# Side-chain changes in a minibinder against chromophore lyase CpcS/CpeS

The target was chromophore lyase CpcS/CpeS from Spirulinaceae.

Target sequence: MSGLFYKPMDIEQFFAQSEGKWFSQRTDYQLATQQADNGKAELTVTCLSATEPSVVQLAERAGIAADQVGGGLQTSWDTSQDWQQPQQLGSALLVVVPTGDRAGTLLRSVGTEFAQGHYAINADASLTLSVISDGCHMEERLWFASENLRLRTSTVKRGESFKRVAFYSEIRRLPPSA

Starting binder sequence: MEEEIKRLEREVEELSDKMSEMQRQSARVMLNMLREVAEDGEDDEDAKVVFEIFAENLVRFLKLIKEQN

In silico complex, binder last:
């Protein structure tokens, strides 16, 4: 009975479980100002094959051979349902380059910004993403609390100082049933 | 920090039979995050704040489990 529920064991499985539409709520904490802020967004998460043109182009930009690419993930967000914020639309592309069974290089593109870092599937089946950009170390940890509930933390450090911590609760939006 | 982790570990174990396997995994991830912050930041005021935020989220998660029975 060990196969009665899904537990992602590699990045491909993690991305597959992430695919879909999500309602995301966050609480942000700014450590220097001790201010908390809340936000909402709708997310659309799409798995991309290693041969998808946008995936290939990002890998080429990083000098990564096509046969090393493991695939990609596109996340689009829309904050229209958060009446306390201006409407913001955006997307991010992740491309993964496995270097082991559960870890590898992470390529990230947001708008015109490019960054390189690492990913790992931890022993507890959570995913850690880490990127250094602009002198800040950004780290996210993602895991599933149920098939339709994903939890995520995000930290930003500059040097040894935490600058920001955020916690996200993301609930899968299911298509209307028949 | 260590005492709070041990208290939360006990509470997670006491609620374990009311959780699905994915919920138990989520509690484990949150406990692991607490241990990681505690190991790296015992003498760091910012790390203590991060620890409390993560601990509050685990407490809230456990409260939801209790409410679902």
């Amino acid at each position: 009975m060990s196969g009665l529920f899904y537990k992602p064991m590699d990045i491909e499985q993690f991305f597959a479980q992430s695919e879909g539409k999500w309602f995301s709520q966050r609480t942000d904490y700014q450590l220097a100002t001790q201010q908390a802020d809340n936000g909402k967004a709708e997310l659309t998460v799409t798995c991309l094959s290693a041969t998808e043109p946008s995936v290939v182009q990002l890998a080429e930009r990083a000098g990564i051979a096509a046969d090393q690419v493991g695939g990609g993930l596109q996340t689009s967000w829309d904050t229209s349902q958060d009446w306390q914020q201006p409407q913001q639309l955006g997307s991010a592309l992740l491309v993964v380059v496995p270097t082991g069974d559960r870890a590898g290089t992470l390529l990230r593109s947001v708008g015109t910004e490019f960054a390189q870092g690492h990913y790992a599937i931890n022993a507890d089946a959570s995913l850690t993403l880490s990127v250094i950009s602009d002198g800040c170390h950004m780290e996210e940890r993602l895991w599933f609390a149920s098939e339709n509930l994903r939890l995520r933390t995000s930290t930003v450090k500059r040097g040894e100082s935490f600058k920001r911590v955020a916690f996200y609760s993301e609930i899968r939006r299911l298509p209307p049933s028949a | 920090m260590e005492e709070e982790i041990k208290r939360l570990e006990r509470e997670v174990e006491e609620l374990s039979d009311k959780m699905s396997e994915m919920q138990r995994q989520s509690a484990r991830v949150m406990l692991n995050m607490l241990r990681e912050v505690a190991e790296d930041g015992e003498d760091d005021e910012d790390a203590k704040v991060v620890f409390e935020i993560f601990a509050e989220n685990l407490v809230r998660f456990l409260k939801l489990i209790k409410e679902q029975n």

All structures and binding effects described here were computed, not measured.

## Polar positions and the face around target Trp143

Round 1 introduced D40E and D46E, and the variant, set against the starting design, was a stronger predicted binder. In binder helix 2, Asp40 had lacked a steady partner, whereas Glu40 formed a salt bridge with target Lys157. In helix 3, Asp46 had rested against target Leu31 and Phe162, while Glu46 hydrogen-bonded to Ser161 and the Phe162 backbone. Glutamate's extra reach may have helped at either site. This variant became the incumbent, the best design so far.

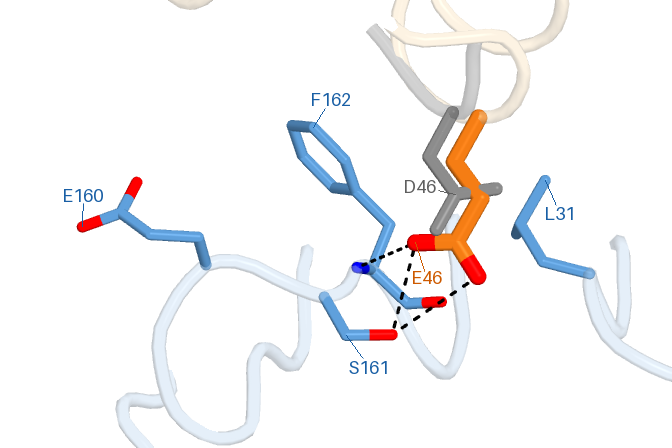
D46E beside target Leu31, Ser161 and Phe162, with the old side chain gray, the new one orange and target residues blue. Only one of the repeated predictions is pictured each time, with dashes for its possible hydrogen bonds; the discussion ignores those that don't recur across predictions.

Round 2 combined R28E and M33T in helix 2. According to the prediction, the variant bound far worse than the incumbent. Binder position 28 only grazed target Asp124 in either form. Met33 had packed against target Arg141, Trp143 and Thr153, but the shorter Thr33 scarcely reached Arg141. That loss was a plausible cause, although the charge reversal may have contributed.

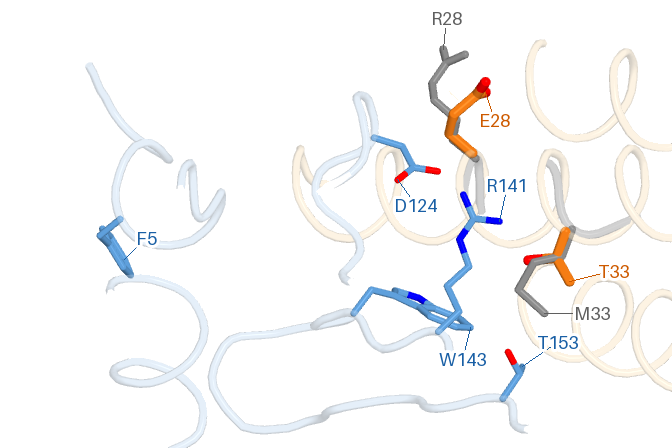
M33T and R28E with target Asp124, Arg141, Trp143 and Thr153.

Round 3 tested M33W alone, and modelled binding fell sharply relative to the incumbent. The binder could no longer be placed reliably on the target. The indole was perhaps too bulky for the space that methionine had occupied.

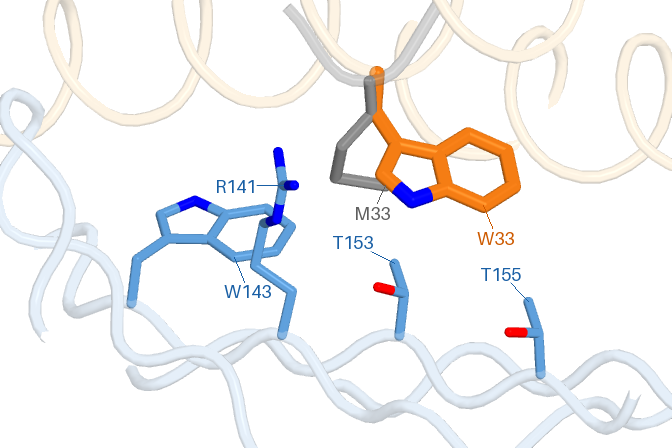
M33W with target Arg141, Trp143, Thr153 and Thr155.

Round 4 paired E21P with M33E, and in the model this looked like a better binder than the incumbent. Binder Glu33 kept methionine's packing partners and added a hydrogen bond to target Thr153, suggesting that the site suited a long, slender side chain with a polar tip. Pro21, despite proline's tendency to disrupt helices, settled against target Leu4, which Glu21 had only brushed. Binder Phe61 also gained contact with target Ala145. Neither change was tested alone, and both were carried forward.

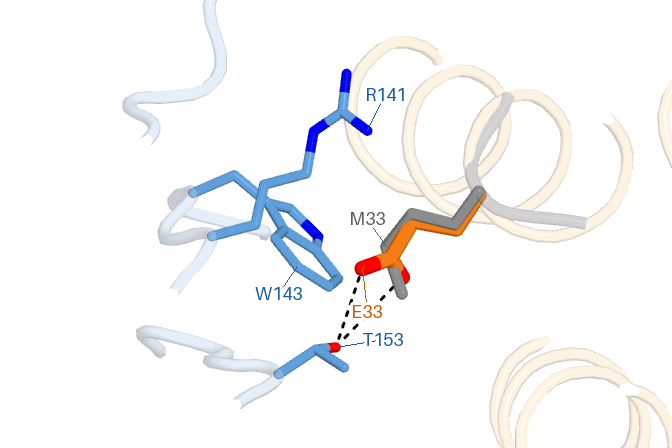
M33E with target Arg141, Trp143 and Thr153.

In round 5, the Q25M variant was predicted to perform far worse than the incumbent. Gln25, in binder helix 2, had lain against target Tyr6 and Ala125 and hydrogen-bonded to the Asp124 backbone. Met25 touched target Lys7, Asp124, Ala125 and Trp143 but had no amide to make that bond. The new packing apparently did not compensate.

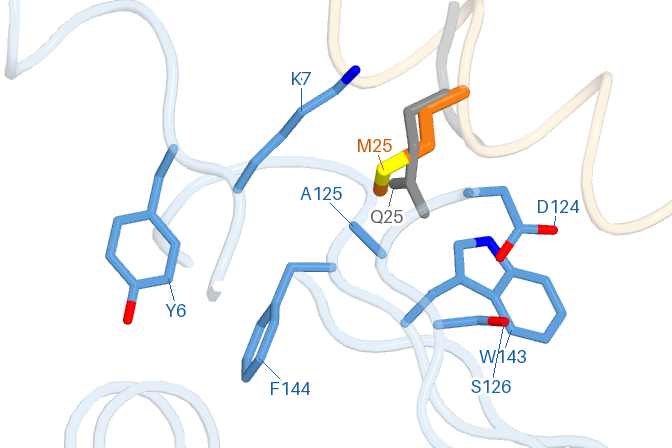
Q25M with target Tyr6, Lys7, Asp124, Ala125 and Trp143.

## Helices 2 and 3 against the target strands

Round 6 made F54T, giving a much weaker predicted binder than the incumbent. Phe54, in binder helix 3, had covered target Thr153 and Val165, and no dependable arrangement of the complex emerged without it. Threonine was probably too small to replace the ring, and it is also less suited to helices.

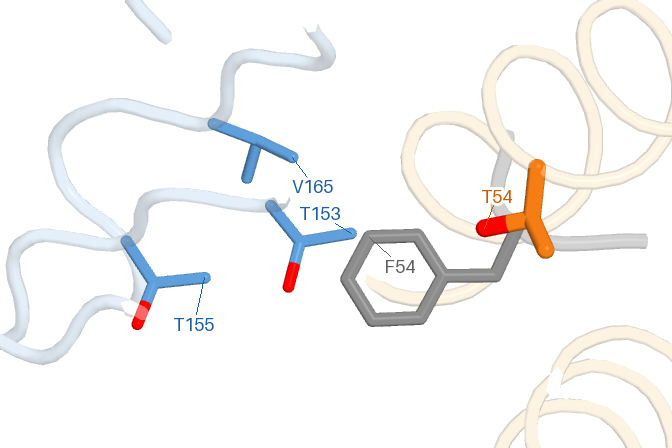
F54T with target Thr153, Thr155 and Val165.

Round 7 brought V29N and D44N, and the variant was computed to bind far worse than the incumbent. Its placement on the target was uncertain. Binder Val29 had sat against target Asp124, Ser126 and Trp143, while loop residue Asp44 had no lasting target contact. Loss of nonpolar packing at position 29 was therefore the likelier explanation, though it was not isolated.

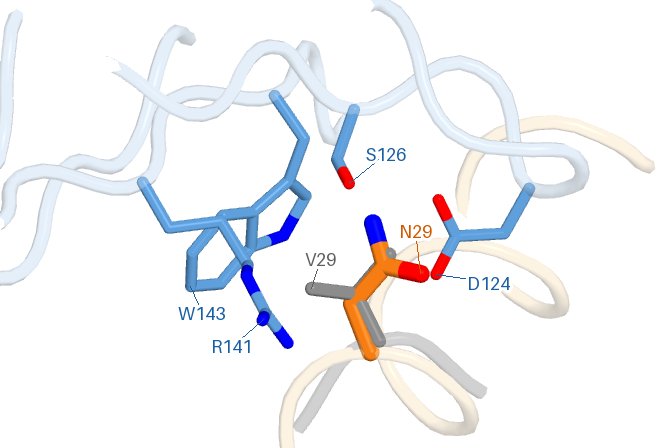
V29N with target Asp124, Ser126, Arg141 and Trp143.

After V50W in round 8, modelled binding dropped far below that of the incumbent. Binder Val50 had fitted against target Phe162 and Val165. The variant yielded no trustworthy bound structure, possibly because tryptophan crowded a site suited to a compact side chain.

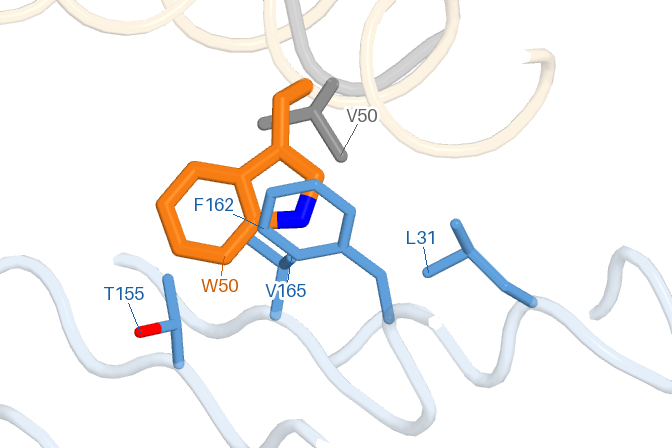
V50W, laid onto the earlier design's pose, with target Leu31, Thr155, Phe162 and Val165.

Round 9 joined N57M and F61Y in helix 3, and the variant looked much worse than the incumbent in the prediction. Binder Met57 kept asparagine's contact with target Phe167 and also reached Trp143 and Thr153, while Tyr61 stayed on target Ala145. In helix 2, however, binder Pro21, Gln25 and Glu33 lost their packing with target Leu4, Ala125 and Arg141, respectively. The local gains may have come at the cost of the wider fit.

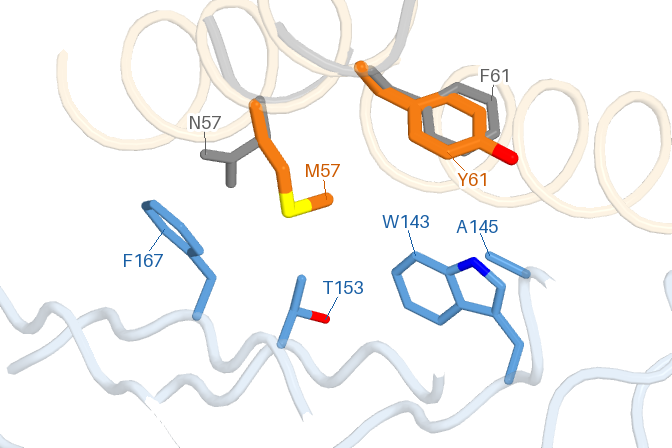
N57M and F61Y with target Trp143, Ala145, Thr153 and Phe167.

## Along binder helix 2

In round 10, the variant with M22F and Q25M performed far worse than the incumbent in the computation. Binder Met22 had contacted target Tyr6, Phe144, Ser146 and Glu147; Phe22 exchanged Phe144 and Glu147 for Phe5 and Ala145. Binder Met25 made only glancing contacts and again lacked the backbone hydrogen bond. Because Q25M had been costly alone, the effect of phenylalanine remained unclear.

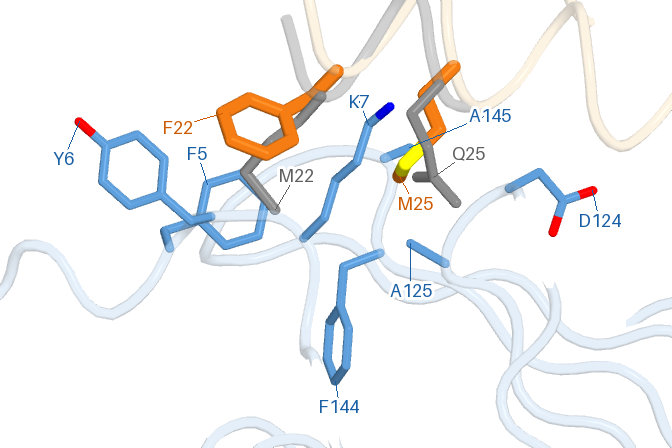
M22F and Q25M with target Phe5, Tyr6, Asp124, Phe144 and Ala145.

Round 11 tested E36Y, which was expected to be a far weaker binder than the incumbent. Binder Glu36 had formed a salt bridge with target Arg141, whereas Tyr36 found no stable partner. Binder Glu33 took over the bridge but lost its packing against target Trp143 and Thr153. Removing the charge thus seemed to disturb the neighbouring site too.

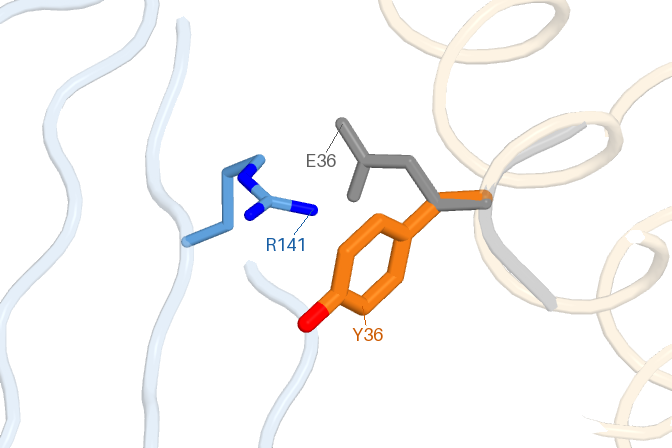
E36Y with target Arg141.

Round 12 combined M22Y and Q25V, and according to the prediction the variant bound worse than the incumbent. Binder Tyr22 lay along target Phe144, Ala145 and Ser146, without methionine's contacts to Tyr6 and Glu147. Val25 only skimmed target Asp124 and Trp143 and could not supply glutamine's hydrogen bond. Either change could have been responsible.

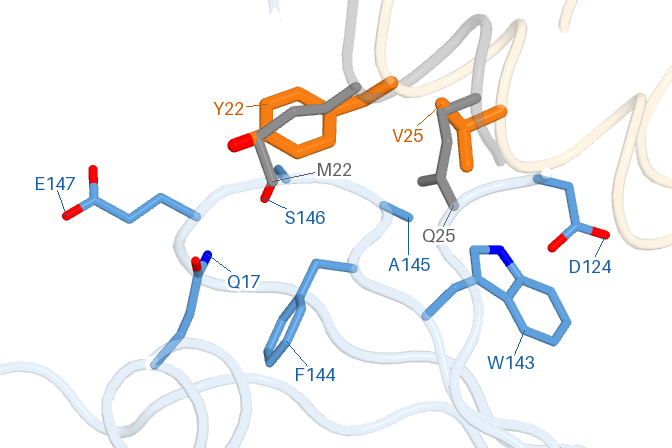
M22Y and Q25V with target Asp124, Trp143, Phe144, Ala145 and Ser146.

With M30F in round 13, modelled binding moved upward relative to the incumbent. Binder Met30 had contacted only target Trp143, while Phe30 also reached Leu151 and Phe167. The ring probably filled this aromatic, nonpolar patch more completely. The change was retained in the new incumbent.

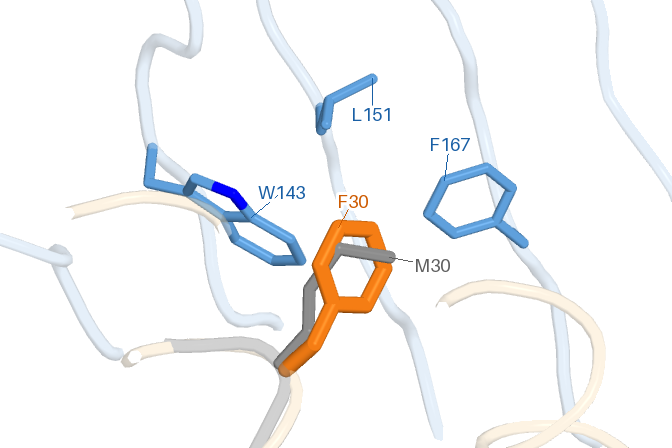
M30F with target Trp143, Leu151 and Phe167.

Round 14 introduced Q23R and N32F, and the modelled variant looked like a far poorer binder than the incumbent. Binder position 23 stayed at the fringe of target Ala145. Asn32 had hydrogen-bonded to target Asp124, whereas Phe32 leaned on Arg141, and binder Glu33 again bridged to that arginine while leaving Trp143. The lost bond and this rearrangement offered a likely explanation, without excluding a role for Q23R.

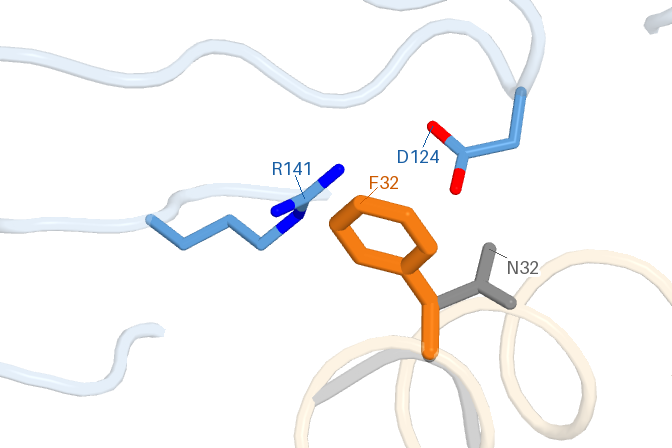
N32F with target Asp124 and Arg141.

## Around target Phe167 and the start of binder helix 3

In round 15, the variant with I53F and N57H was predicted to perform on par with the incumbent. Binder Ile53 had touched target Tyr29, and Phe53 spread across Thr27 to Tyr29 and Val165 to Phe167. His57 kept asparagine's contact with target Phe167. Meanwhile, binder Glu33 traded packing on target Arg141 and Trp143 for a salt bridge, and binder Glu36 approached the like-charged target Glu139. These shifts may have offset the broader contact, and the changes were not kept.

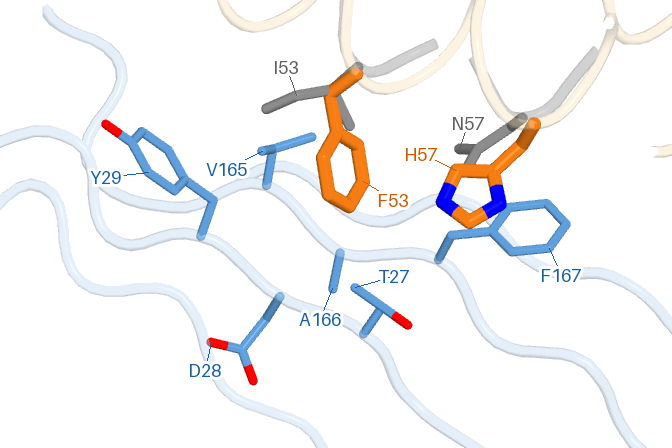
I53F and N57H with target Thr27 to Tyr29 and Val165 to Phe167.

Round 16 paired V29I with F30M and gave a much weaker computed binder than the incumbent. Binder Met30 lost the ring's contact with target Leu151, Ile29 lost valine's contact with target Ser126, and binder Asn32 no longer bonded to target Asp124. Reversing M30F presumably explained part of the decline, and the larger isoleucine may have added to it.

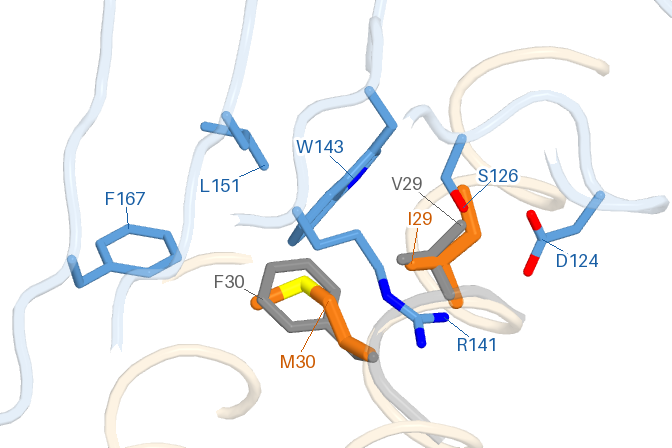
V29I and F30M with target Asp124, Ser126, Trp143, Leu151 and Phe167.

After E45P in round 17, predicted binding moved neither up nor down appreciably from the incumbent. Binder position 45 had no persistent target contact before or after, and proline is often tolerated at the start of a helix. The incumbent was left unchanged.

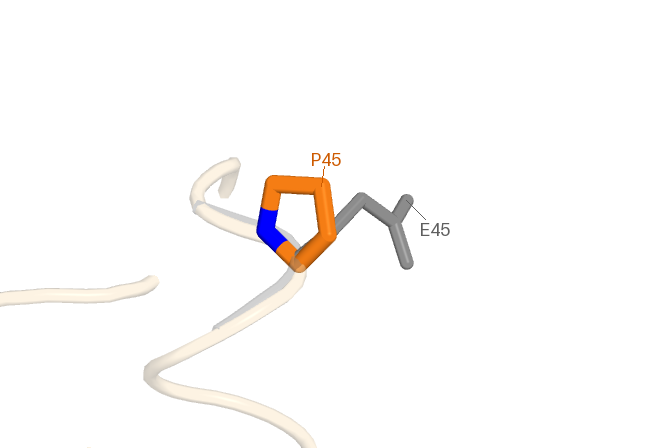
E45P, with no target residue close enough to be drawn.

## The interface as a whole

The best design came from round 13 and carried E21P, M30F, M33E, D40E and D46E. It was predicted to bind far better than the starting design, with a confidently modelled interface.

Final binder sequence: MEEEIKRLEREVEELSDKMSPMQRQSARVFLNELREVAEEGEDDEEAKVVFEIFAENLVRFLKLIKEQN

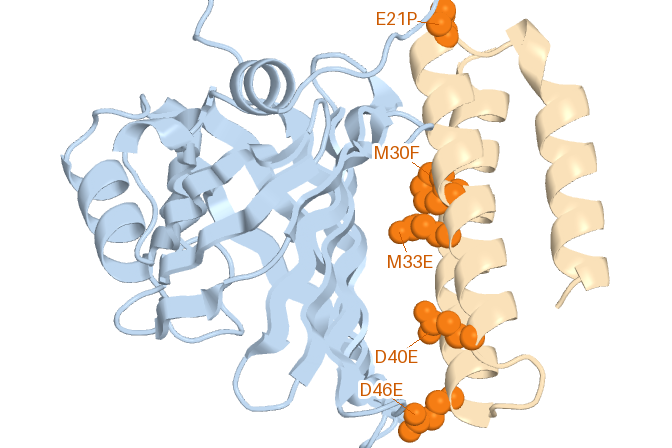
The final complex, with the target pale blue, the binder pale orange and side chains that differ from the start as orange spheres.

The predictions favored a closely fitted nonpolar centre on the target's strands. On the binder, this meant an aromatic ring at position 30 against target Trp143, Leu151 and Phe167, another at 54 over Thr153 and Val165, and compact valines at 29 and 50. Position 33 suited a long, slender side chain, with glutamate able to bond to target Thr153. Methionine remained at 22, although its alternatives were never tested alone.

Around that centre, the predictions favored specific polar partners: binder amides Gln25 and Asn32 for target Asp124, Glu36 for target Arg141, Glu40 for target Lys157, and Glu46 for target Ser161 and the Phe162 backbone. The evidence at binder positions 29, 32, 40 and 46, and for Glu33, came from paired changes. The predictions disfavored tryptophan at 33 or 50, threonine at 54, and the exchange of hydrogen bonds or salt bridges for hydrophobic bulk, even where that bulk made new contacts.